Student: The target is a DUF4286 family protein from an Alphaproteobacteria bacterium: MYVKVVQFTSTSKMQKDMLGAYLQNIWFPQLIELGALSCRYVSLDGTKSMMINMFPDEAIGDSVKVGREEQRNELVQQHKFTVFKGYSEYFLEK

The starting binder is a nanobody: QVQLQESGGGLVQAGGSLRLSCAGSGRQDDITAYAWFRQAPGKEREFVSSIHIKIGLQVYRDSVKGRFTIARDNAANAVYLQMNSLKPEDTAVYYCAASDNPTNSDYWGQGTQVTVSS

How does it sit?

Tutor: Every structure and outcome here is predicted rather than measured. The nanobody lies against a mostly helical surface. Its Ala33, Phe37, Phe47, Ser50, Ala97 and Ser99 gather around the target's Met14 and Met18, while Asp106 in CDR3 hydrogen bonds to the target's Ser12 and Met14 backbone. CDR2 meets the target's Tyr22 and Glu74, and the backbone of framework residues Tyr60 and Asp62 bonds to the target's Asn25.

Student: What comes of editing the binder's alanine 33 to leucine, alanine 35 to glycine and alanine 98 to asparagine?

Tutor: The predicted effect is negative. In CDR1, Leu33 reaches both target methionines, but Gly35 gives up a faint contact with Met18. Asn98 stays peripheral, and Asp62 loses its backbone bond. The extra packing apparently cannot offset the losses.

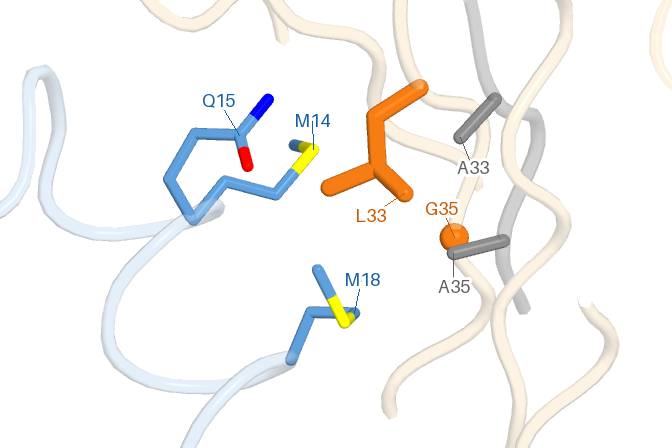
Alanine 33 to leucine and alanine 35 to glycine, with old side chains gray, new ones orange, and target Met14, Gln15 and Met18 blue. The close-ups each come from a single predicted structure, whose polar contacts are dashed; the discussion ignores those that don't recur across predictions.

Student: And serine 50 to isoleucine, alanine 97 to tyrosine and aspartate 106 to tyrosine?

Tutor: Strongly negative, with no reliable predicted placement of the binder. Larger side chains may crowd the target's methionines, and tyrosine probably cannot reproduce Asp106's compact hydrogen bonding.

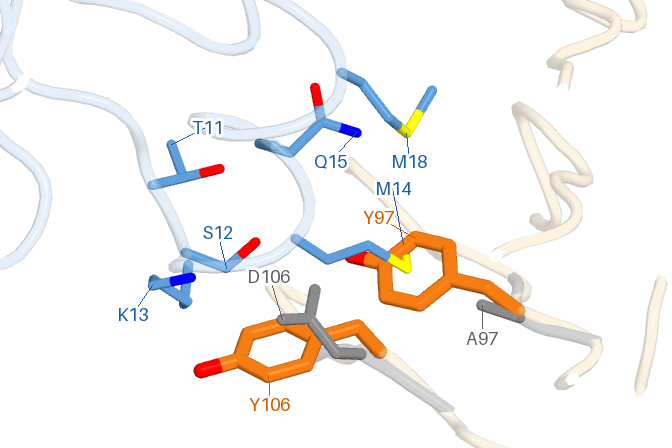
Aspartate 106 to tyrosine and alanine 97 to tyrosine, overlaid on the earlier pose, near target Ser12, Met14 and Met18.

Student: What about alanine 97 to leucine with aspartate 106 to glycine?

Tutor: The predicted effect is large and negative, and the pose is uncertain. Glycine has no side chain to bond with the target's Ser12, and leucine may not fit where alanine meets the target's Met14.

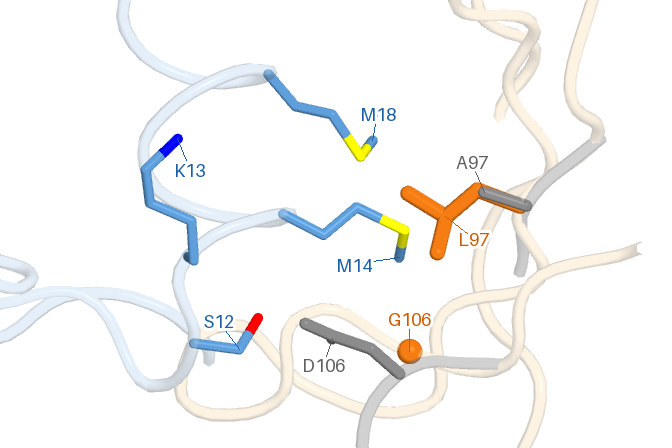
Aspartate 106 to glycine and alanine 97 to leucine, overlaid on the earlier pose, near target Ser12 and Met14.

Student: Serine 50 to aspartate, leucine 57 to aspartate and aspartate 106 to serine?

Tutor: Again the prediction is strongly negative, without a trustworthy pose. Burying charges against the target's Met18 and Tyr22 is probably costly, and serine may be too short to keep Asp106's bonds.

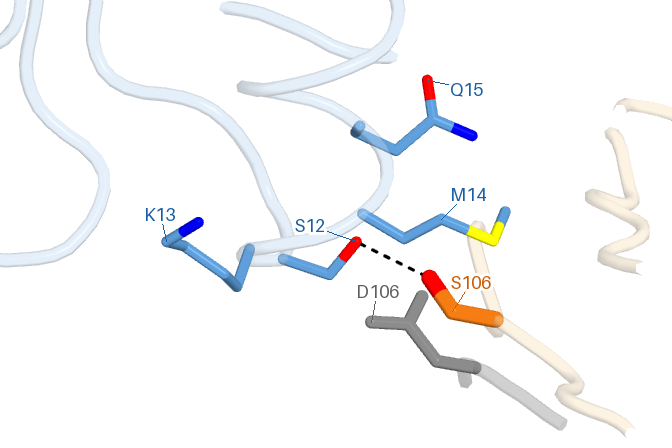
Aspartate 106 to serine beside target Ser12, Met14 and Gln15.

Student: How do histidine 52 to arginine and isoleucine 55 to serine fare?

Tutor: Their predicted effect is positive, and this design becomes the running best. In CDR2, Arg52 trades histidine's bond to the target's Glu74 for one to Gln15, while lying against Met18 and Glu74. Ser55 replaces nonpolar packing with backbone and side-chain hydrogen bonds to Glu74. A small hydroxyl plausibly suits that acidic patch, though the edits share the credit.

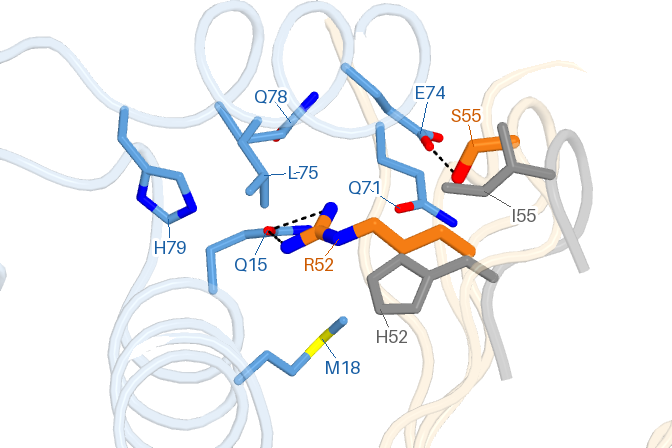
Histidine 52 to arginine and isoleucine 55 to serine near target Gln15, Met18 and Glu74.

Student: From there, isoleucine 53 to lysine and valine 59 to aspartate?

Tutor: A large negative effect is predicted. Lys53 loses only a marginal contact. Asp59 still lies on the target's Ala21 and Tyr22, so the likelier cost is putting a charge on a surface that suits valine.

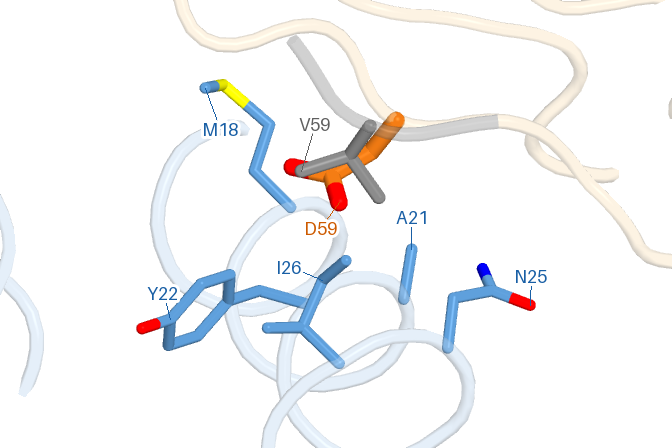
Valine 59 to aspartate against target Ala21 and Tyr22.

Student: What about serine 55 to arginine and aspartate 106 to glycine?

Tutor: The predicted effect is strongly negative. Arg55 and Arg52 form salt bridges with the target's Glu70 and Glu74, respectively, but Arg55 also approaches the target's like-charged Arg68. The hydrogen bonds of Ser55 and Asp106 vanish, and the bridges seem poor compensation.

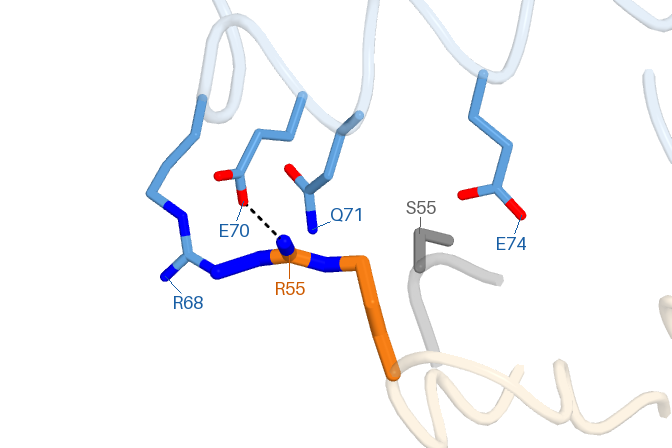
Serine 55 to arginine among target Arg68, Glu70 and Glu74.

Student: Alanine 33 to serine, isoleucine 53 to histidine and alanine 98 to glutamate?

Tutor: That prediction is negative. Ser33 still meets the target's Met18, while His53 and Glu98 contribute little contact. The harm may be indirect, since Arg52 loses its bond to the target's Gln15 and its packing on Met18 and Glu74.

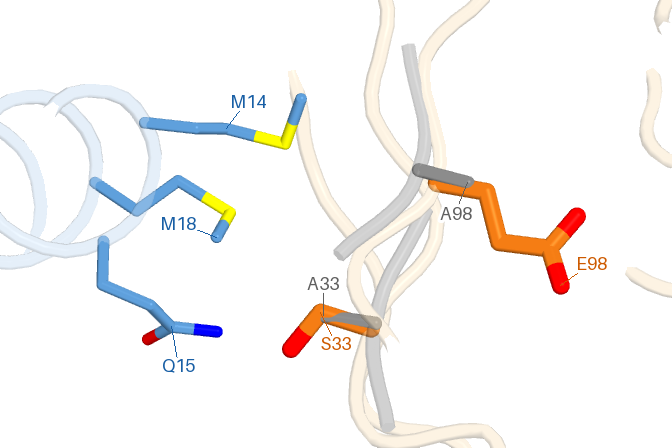
Alanine 33 to serine and alanine 98 to glutamate near target Met14 and Met18.

Student: Suppose we take leucine 57 to aspartate, valine 59 to threonine and aspartate 106 to tyrosine.

Tutor: The effect is predicted to be very negative, and no dependable pose emerges. Both residues covering the target's Tyr22 become more polar, and Asp106's carboxylate is removed. Either could undermine the fit.

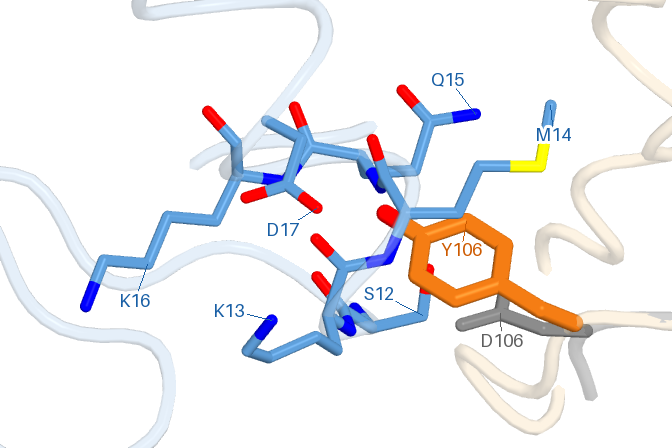
Aspartate 106 to tyrosine, overlaid on the earlier pose, beside target Ser12 and Met14.

Student: And alanine 35 to isoleucine with arginine 52 to lysine?

Tutor: Strongly negative in the prediction. Ile35 gains contact with both target methionines, but Lys52 lacks arginine's bond to the target's Gln15, and Ser55 loses its backbone bond to the target's Glu74. The bulk at 35 may displace its neighbours.

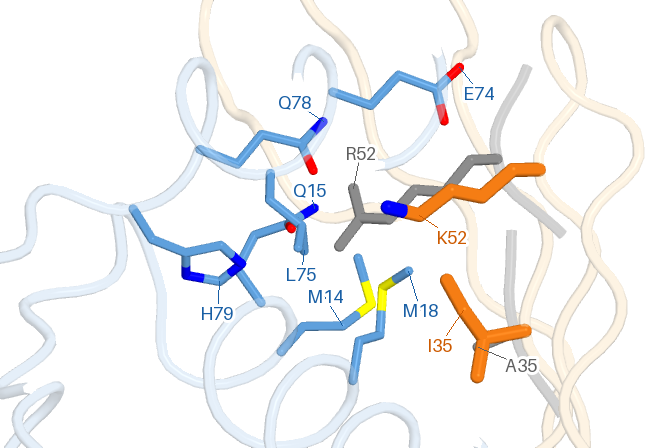
Arginine 52 to lysine and alanine 35 to isoleucine near target Met14, Gln15, Met18 and Glu74.

Student: Lysine 54 to asparagine, serine 55 to glutamine and alanine 98 to phenylalanine?

Tutor: Together they have a negative predicted effect. Positions 54 and 55 both stop hydrogen bonding to the target's Glu74, a likely cause. The longer Gln55 merely rests against the acidic patch, and Phe98 hardly reaches the target.

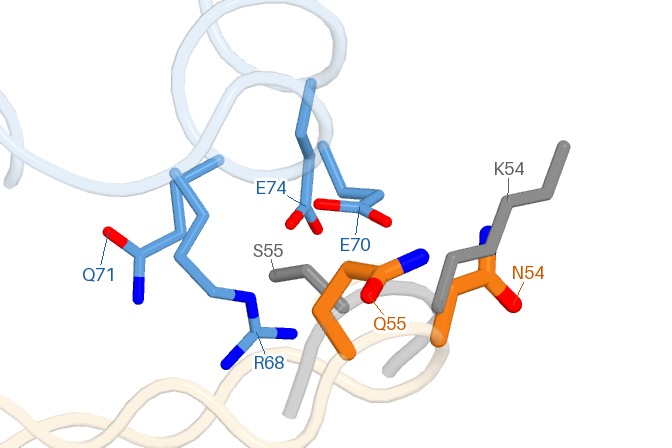
Serine 55 to glutamine and lysine 54 to asparagine beside target Glu70 and Glu74.

Student: What follows from threonine 32 to methionine, serine 50 to alanine and alanine 98 to leucine?

Tutor: A large negative predicted effect. Met32 in CDR1 gains packing on the target's Gln78, Ala50 keeps serine's contact with the target's Met18, and Leu98 stays marginal. These contacts don't explain the drop.

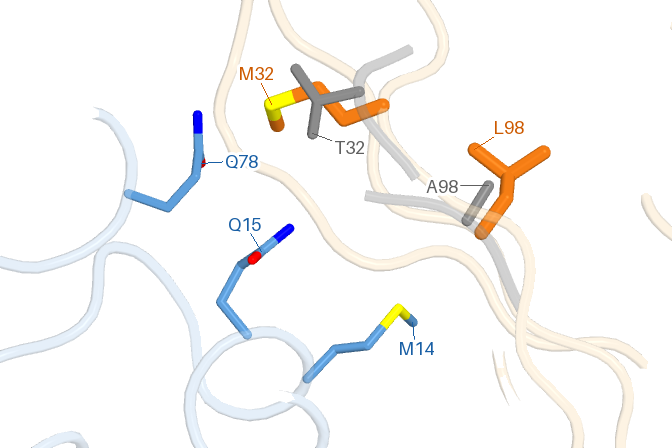
Threonine 32 to methionine and alanine 98 to leucine near target Met14 and Gln78.

Student: Serine 55 to histidine and asparagine 104 to aspartate?

Tutor: The prediction comes out negative. Asp104 in CDR3 still touches the target's Thr11, but His55 exchanges serine's hydrogen bonds for packing on the target's Glu70 and Glu74. That loss may outweigh a new salt bridge from Arg52.

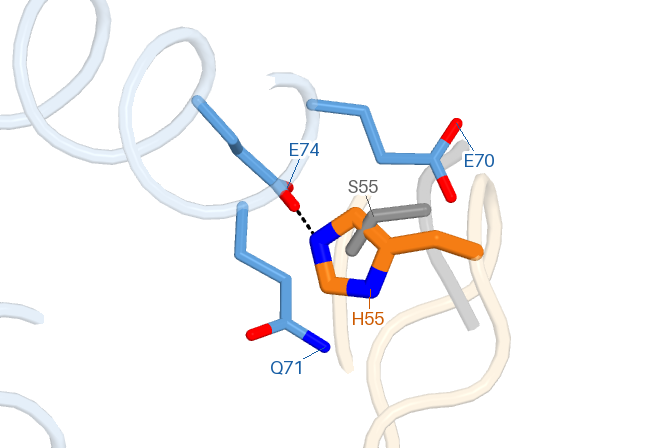
Serine 55 to histidine beside target Glu70, Gln71 and Glu74.

Student: How about arginine 52 to tyrosine and glutamine 58 to leucine?

Tutor: The predicted effect is positive, so both edits enter the running best. Tyr52 gives up the bond to the target's Gln15 but spreads across Met18, Glu74 and Leu75. Packing around the methionines rearranges, bringing framework Trp108 onto the target's Met14. Position 58 only grazes the target's Ile26 before and after, so the broad aromatic ring is the likelier contributor, though it is not tested alone.

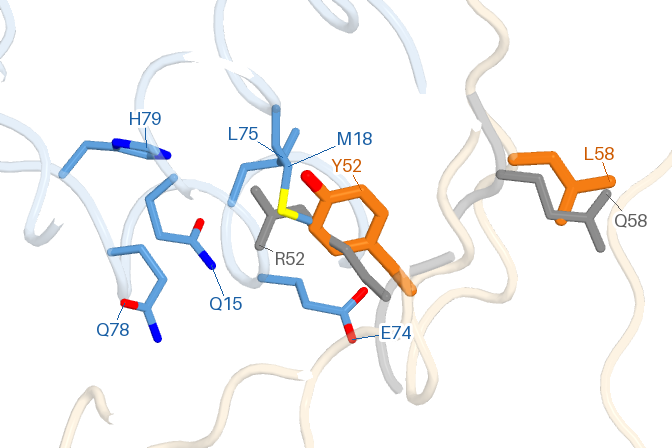
Arginine 52 to tyrosine and glutamine 58 to leucine, with target Met18, Glu74 and Leu75.

Student: Leucine 57 to isoleucine, alanine 98 to arginine and serine 99 to aspartate?

Tutor: The predicted effect is about neutral, and the running best stays. Ile57 adds contact with the target's Ile26, and Asp99 keeps the bond to the target's Gln15 while touching both methionines. Tyr52 leaves the target's Met18 and Leu75 for Tyr22, so gains and losses may cancel.

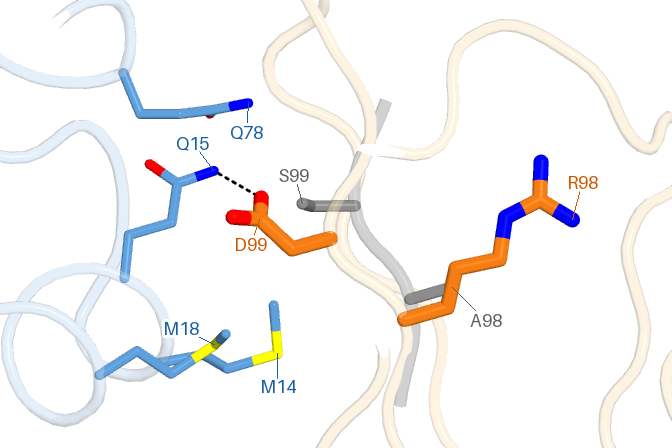
Serine 99 to aspartate and alanine 98 to arginine near target Met14, Gln15 and Met18.

Student: And serine 50 to phenylalanine with serine 99 to aspartate?

Tutor: That pairing is strongly negative in the prediction. Asp99 bonds to the target's Ser12 and Gln15, and Phe50 presses on the target's Met18, but framework Phe37 and Phe47 each lose a methionine contact. Since the previous design tolerates Asp99, crowding by Phe50 is the likelier explanation.

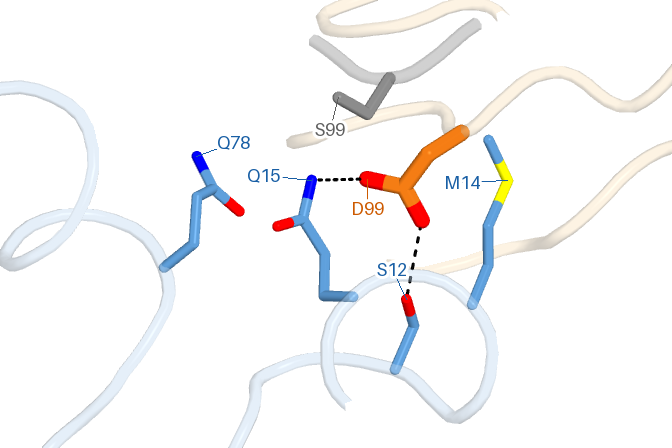
Serine 99 to aspartate beside target Ser12, Met14 and Gln15.

Student: Lysine 54 to arginine and leucine 58 to lysine?

Tutor: Essentially no change is predicted, and neither is kept. Arg54 retains the backbone bond to the target's Glu74 and adds some packing, while Lys58 remains at the fringe. The main interactions seem undisturbed.

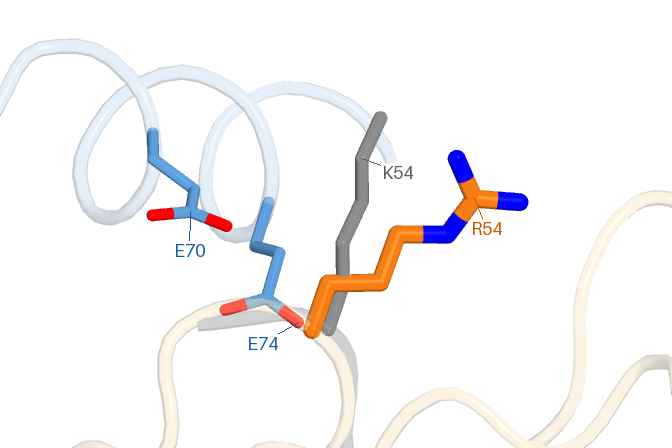
Lysine 54 to arginine near target Glu70 and Glu74.

Student: What about alanine 33 to proline, leucine 57 to asparagine and serine 99 to valine?

Tutor: A positive effect is predicted, making this the running best. Pro33 firms up a faint contact with the target's Met18. Asn57 moves from the target's Tyr22 and Gln71 to touch Ile26 and hydrogen bond to Glu74, while Tyr52 takes over the contact with Tyr22. Val99 packs against the target's Gln15 instead of bonding to it. Asparagine can donate a bond to glutamate, whereas aspartate would repel it, which may help explain their different outcomes at 57, though no edit is isolated.

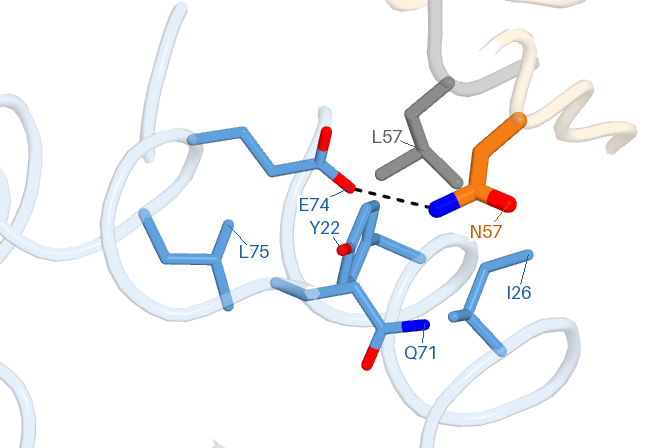
Leucine 57 to asparagine among target Tyr22, Ile26 and Glu74.

Student: Which design is best overall?

Tutor: That one, which is predicted to be far better than the start and has a confidently modelled interface: QVQLQESGGGLVQAGGSLRLSCAGSGRQDDITPYAWFRQAPGKEREFVSSIYIKSGNLVYRDSVKGRFTIARDNAANAVYLQMNSLKPEDTAVYYCAAVDNPTNSDYWGQGTQVTVSS

It carries Pro33, Tyr52, Ser55, Asn57, Leu58 and Val99.

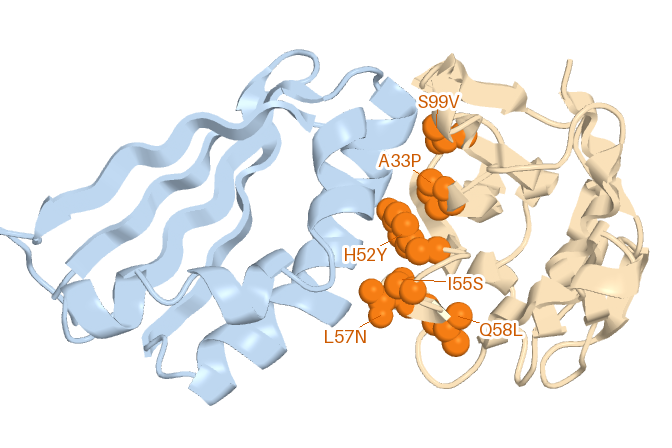
The final complex, with the target pale blue, the binder pale orange and side chains that differ from the start as orange spheres.

Student: So what does this target want from a binder?

Tutor: The predictions favor snug nonpolar cover for the target's Met14 and Met18, supplied by the binder's Pro33, Phe37, Phe47 and Trp108. They also favor aromatic Tyr52 and nonpolar Val59 against the target's Tyr22. Compact polar side chains flank this core: Asp106 bonds to the target's Ser12 and Gln15, Asn104 to its Thr11 and Gln15, and Ser55 and Asn57 to its Glu74.

They disfavor replacing Asp106, putting a large residue at binder position 55, or placing aspartate at 57 or 59. Ala35 and Ser50 also seem best left alone, and edits at 98 gain no real contact. Because the edits come in groups, these are inferences, but the pattern favors preserving the hydrogen bonds and framework packing over adding bulk or charge.